Designing a minibinder for a Paramecium Roadblock/LAMTOR2 domain

How can a small protein grip a surface that is part helix and part strand? Backbone groups along a strand need hydrogen-bond partners, nonpolar side chains favor shelter from water, and charged ones are costly to bury. This site, on a Roadblock/LAMTOR2 domain-containing protein from Paramecium, presents all three.

The target sequence, possibly one domain of the protein: MQNNLVLQKFLQNNPFIEGIVLMDKEGIEIIAAFQNENSKLRTGAQSLMYVVAIQQCNENLRKLSDSETKQITLVYDEWIIYFEIWTHTILIFYCNIKANIESLKQLGQDLKRILSPYNDLLEKQQK

The starting binder, 71 residues long: NVDLSKPHPTVTALVKPSPEDPPDKKPQEVDITGPLGPGQTLLEFFDENSDEFIKAAREAMEAAGFKVKPN

Backbone model:
């Protein structure tokens, strides 16, 4: 019920994460939280571009094998953007460059247990 | 703050064996890193010119012991 409070507590425990976004496979934000409410990293327009990039990644992988994308990590000069792809949702971490990438994978799995009800609800709607 | 040079992105895929793989081959997460063309990020994969990614993915899957589809 209070998933925004859950994400805020998660951010308090992980100061290297500047923002967390959970969106559906169409790029519509389900829930988000940021250390700074005025963060310039928050943008709805970029979410559509991320969805397209992930779809293209999956299409390329399926040319080779029965495979699916699980994580994507992009490292820029000042930021790390981490994607965890679930069946109906996409989790995004916006992290400063000092983040430990290996710990992001574990943190994504920790959040999966907490946020899986959103993914389950979307599964029901598609039926 | 656009950087003209970029790091290597990392993609992790779950690869499942095909009937052509040995019967004891199990699903495995495979990390795909490799040279992207100059200036490319994952966000630049909007066009269809991703041959470098496919080559890196094939090499990573084969190194992990999977038989992959031919070209």

All structures and outcomes here are computed predictions, untested by experiment. Each trial makes one mutation in the best binder so far, called the reference.

Binder A13, in the first strand, only grazes target L61, E68, T69 and K70. Would A13Q make the binder better?

Result: Probably not; it looks far worse. No reliable bound arrangement emerges, so there are no contacts to interpret. Glutamine may need more room than this position offers.

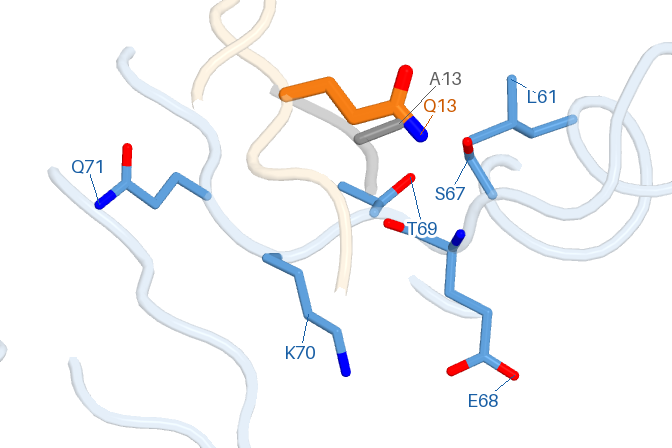
A13Q near target L61 and S67 through Q71, with the old side chain gray, the new one orange and target residues blue. Throughout, dashed lines are the polar contacts of just the one model drawn; some don't hold up in repeat predictions, and the text doesn't count them.

Binder F46, in the first helix, rests against target A53. Does F46R bring stronger predicted binding?

Result: No, predicted binding weakens sharply, and the binder cannot be placed with confidence. A charged group is probably a poor substitute for a ring on this nonpolar spot.

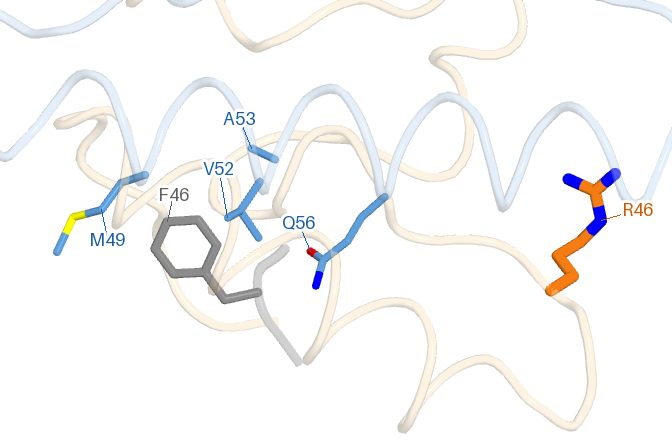
F46R, overlaid on the earlier design's pose, with target M49, V52, A53 and Q56.

F46Y keeps the ring that meets target A53 and adds a hydroxyl. Would it be worth adopting?

Result: No, modelled binding declines. Tyrosine lies against target Q56 and C57 instead, and binder T12 loses its packing with target Q71. Together with the arginine result, this suggests that the position dislikes a longer side chain with a polar tip.

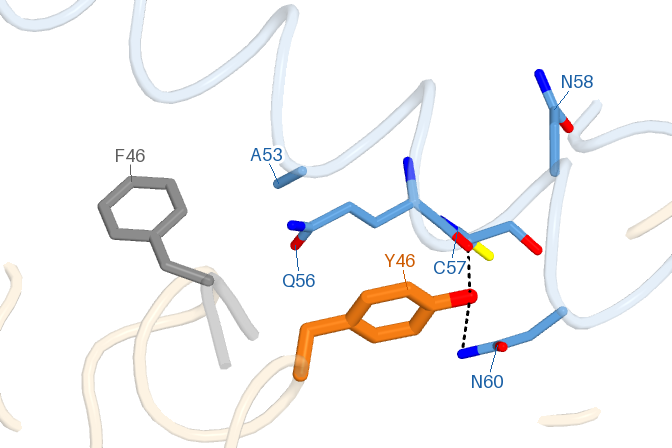
F46Y, with the old binder overlaid on the new pose, near target A53, Q56, C57 and N60.

Binder K16, in a loop, touches target D66 and shares a backbone hydrogen bond with it. Is K16R predicted to strengthen or weaken binding?

Result: It is predicted to strengthen it, and K16R enters the reference. Arginine keeps those contacts and adds salt bridges to target D66 and E68, although binder K69 loses a hydrogen bond to the backbone of target R62. Its broad charged tip may help by reaching both acids.

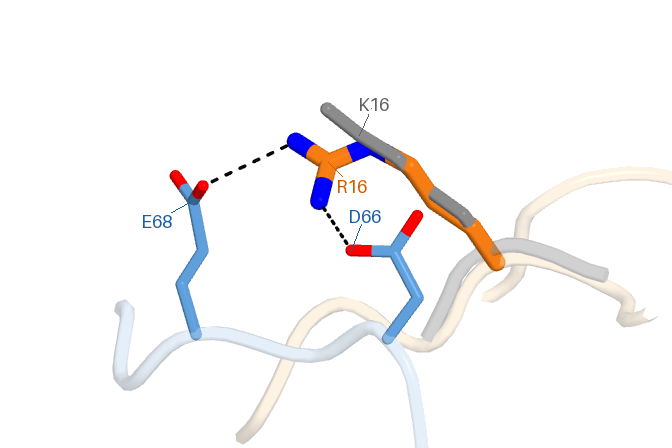
K16R beside target D66 and E68.

Binder L43, in the first helix, leans on target V52. Would L43F make the binder better?

Result: Probably not; it looks unchanged. The ring meets target M49 instead, and binder V15 gains contact with target S67. One nonpolar contact seems to replace another of similar worth.

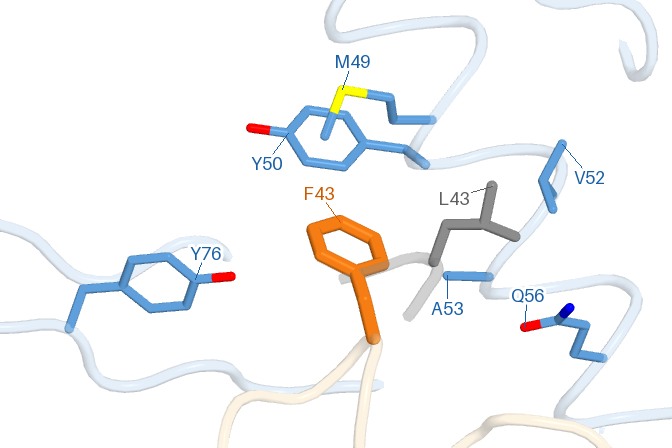
L43F near target M49, Y50, V52 and A53.

Binder K69, in a loop, lies against target K63 and L64 and forms a backbone hydrogen bond with the latter. Does K69R bring stronger binding than the reference?

Result: Yes, stronger binding is predicted, and K69R is carried forward. Arginine keeps the target L64 contacts, restores the bond to the R62 backbone and shifts its packing from K63 to S65. It may fit the end of this target helix more closely.

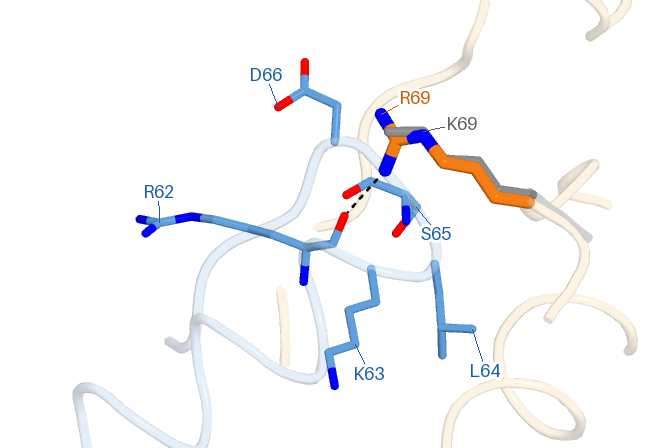
K69R alongside target R62 through D66.

Binder R69 now engages target R62, L64 and S65. Would R69Y be worth keeping?

Result: Not especially; computed binding barely changes, and arginine stays. Tyrosine loses the bond to target R62 but retains the L64 and S65 contacts, so that shared packing may matter more than the lost bond or the charge.

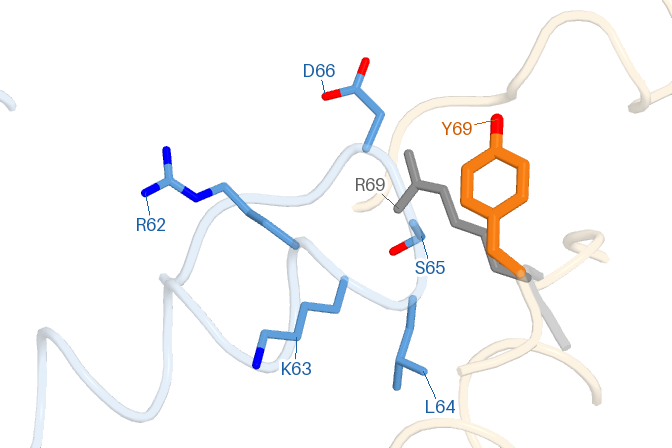
R69Y alongside target R62 through D66.

Binder R16 forms salt bridges with target D66 and E68. Is R16W expected to strengthen or weaken binding?

Result: It is expected to weaken it. Tryptophan keeps the backbone bond and covers target D66, S67 and E68, but makes no salt bridges. A bulky neutral ring probably suits this acidic patch less than a flexible, positive side chain.

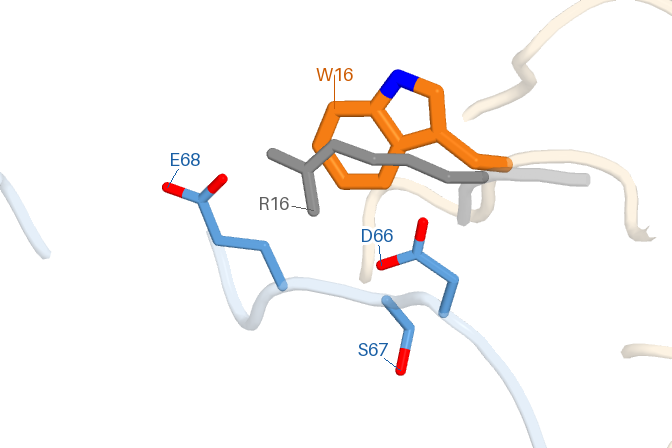
R16W beside target D66, S67 and E68.

Binder A13 makes only glancing contact with target L61, E68, T69 and K70. Would A13K improve the binder?

Result: Probably not; it looks much worse, with no dependable model of the complex. Since glutamine fares likewise, alanine's light contacts probably reflect a tight space with little room to fill.

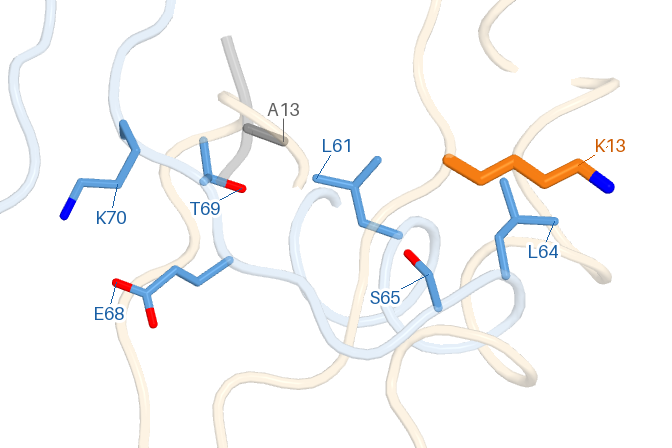
A13K, overlaid on the earlier design's pose, with target L61, L64, S65 and E68 through K70.

Binder P9, in the first strand, just brushes target T73 and L74. Does P9V bring stronger binding?

Result: Yes, predicted binding is far stronger, and P9V joins the reference. Valine settles against target L74. Binder H8 and L36 gain packing with target V75 and Y76 respectively, and binder Q40 gains a backbone hydrogen bond to that tyrosine, while binder F46 and D47 lose theirs to target N60. Proline lacks a backbone NH and disrupts strands, whereas valine favors them, so the mutation may let the strands pair further.

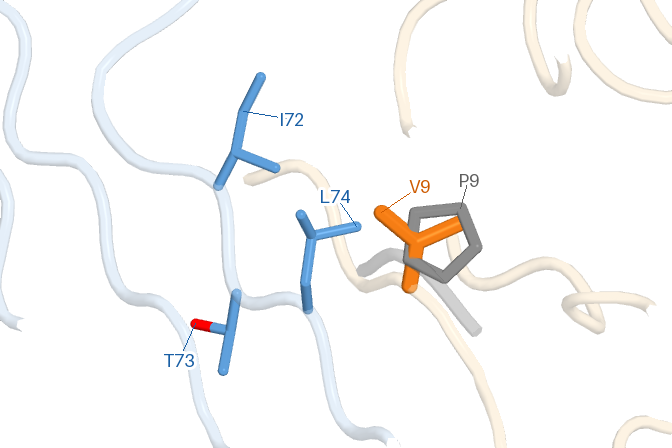
P9V beside target I72, T73 and L74.

Binder E29, in the second strand, forms a salt bridge with target K105. Would the charge reversal E29K be worth adopting?

Result: Not especially; modelled binding hardly moves. Lysine gives up the bridge and touches target K70, suggesting that the bridge contributes little.

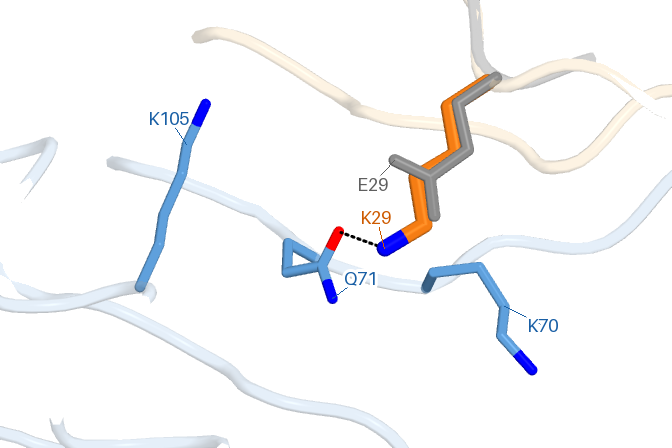
E29K near target K70, Q71 and K105.

Binder L42, in the first helix, nestles among target Y50, A53, I72, L74 and F83. Is L42A predicted to strengthen or weaken binding?

Result: Neither; predicted binding stays about the same. Alanine reaches only target L74, and binder A13 loses contact with target L61. However, binder F46 gains packing with target Q56 and I72 and a backbone hydrogen bond to N60, which may compensate.

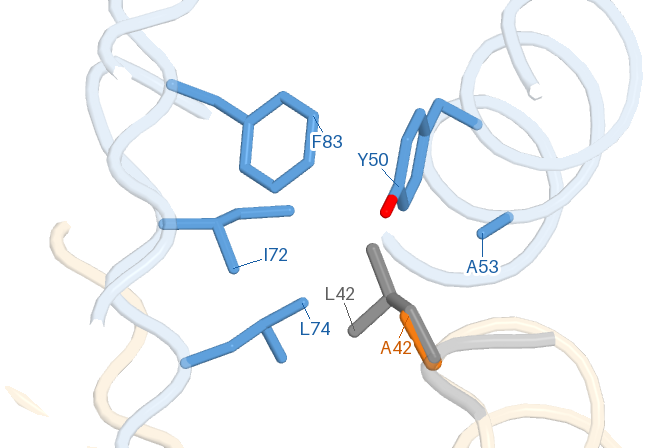
L42A among target Y50, A53, I72, L74 and F83.

Binder L14, in the first strand, pairs its backbone with target E68 and rests on target K70. Would L14R make the binder better?

Result: Probably not; it looks unchanged. Both contacts persist, presumably because the hydrogen bond needs only backbone and arginine's carbon stem can stand in for leucine.

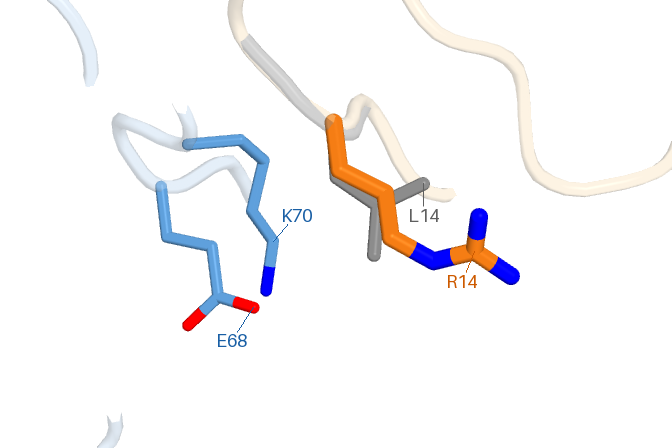
L14R beside target E68 and K70.

Binder I54, in the first helix, sits against target N60 and L64. Does I54L bring stronger binding?

Result: No, computed binding roughly matches the reference. Leucine meets the same residues, although binder A13 loses contact with target L61. Either nonpolar shape seems to serve.

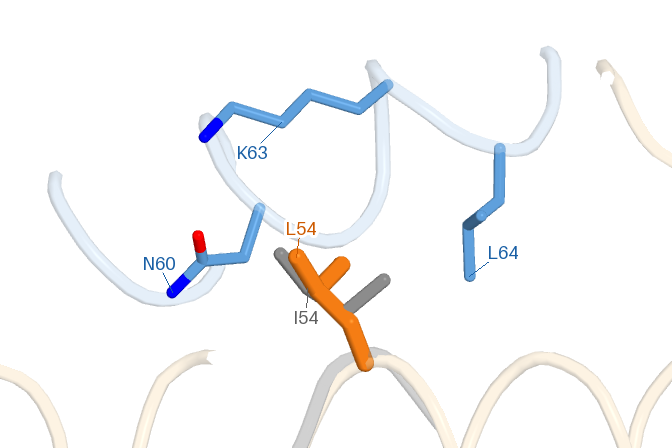
I54L near target N60, K63 and L64.

Binder D47, in the first helix, hydrogen-bonds to target Q56. Would D47H be worth keeping?

Result: Not especially; predicted binding barely changes. Histidine only skims target Q56, so the lost bond probably offers little advantage over bonding to water.

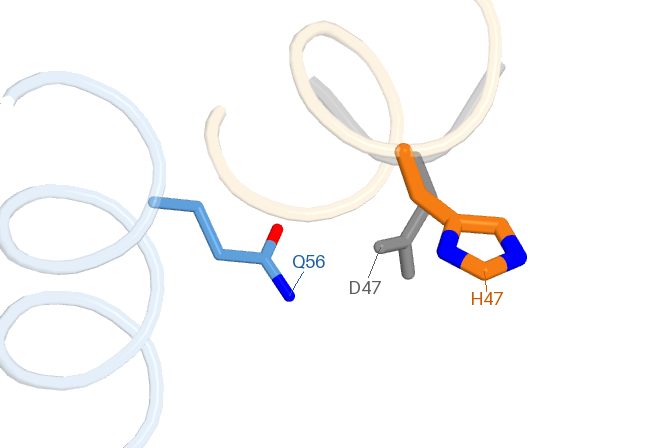
D47H beside target Q56.

Binder R16 still bridges target D66 and E68. Is the reversion R16K predicted to strengthen or weaken binding?

Result: Neither; the prediction is about level, and arginine stays. Lysine keeps the backbone bond and packing with target D66, but both salt bridges disappear, as does binder A13's contact with target L61. The contacts do not explain why arginine's earlier advantage fades; it may matter less once P9V+K69R is present.

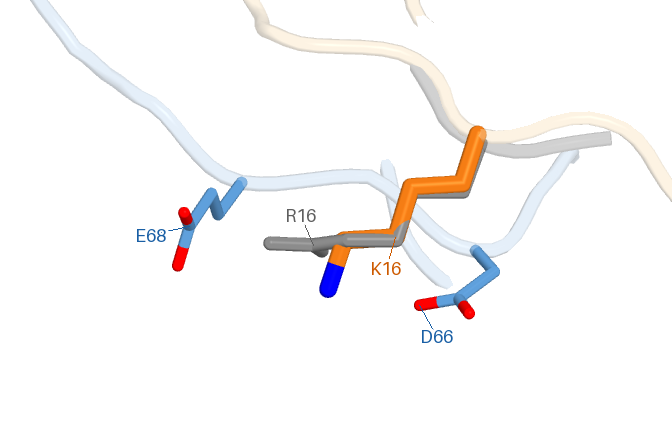
R16K beside target D66 and E68.

Binder V11, in the first strand, fits against target C57 and I72. Would V11R make the binder better?

Result: Probably not; it looks far worse. Arginine touches the same residues, but binder T12, A13 and F53 lose their packing with target Q71, L61 and C57 respectively. A long, charged side chain probably pries this nonpolar region apart.

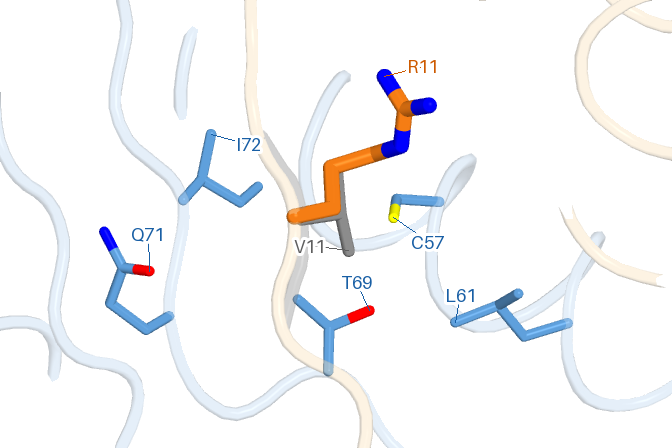
V11R among target C57, L61, T69, Q71 and I72.

The best design overall is P9V+K16R+K69R, with a confidently modelled interface and far better predicted binding than the start.

Its sequence: NVDLSKPHVTVTALVRPSPEDPPDKKPQEVDITGPLGPGQTLLEFFDENSDEFIKAAREAMEAAGFKVRPN

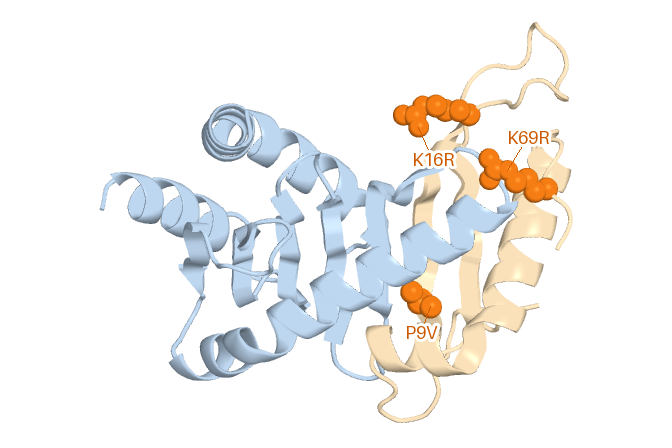
The whole final complex, with the target pale blue, the binder pale orange and the side chains of P9V+K16R+K69R as orange spheres.

What does this target want from a binder? The predictions favor a strand, binder residues 8 to 14, whose backbone pairs with the target between E68 and V75. They favor valine over proline at binder position 9, a compact nonpolar side chain at 11 and a tiny one at 13. Alongside, a binder helix lays F46, F53, I54 and M61 across target A53, C57, L61 and L64, with phenylalanine the best residue tried at 46.

In the binder's loops, the predictions favor a positive side chain at 16, facing target D66 and E68, though arginine's edge over lysine is uncertain. At 69, they favor arginine or tyrosine against target L64 and S65. Binder positions 14, 29, 42, 43, 47 and 54 each tolerate the one substitution tried, without gain. The changes to avoid, by these predictions, are long polar or charged side chains at 11 and 13, a polar or charged tip at 46, and tryptophan at 16.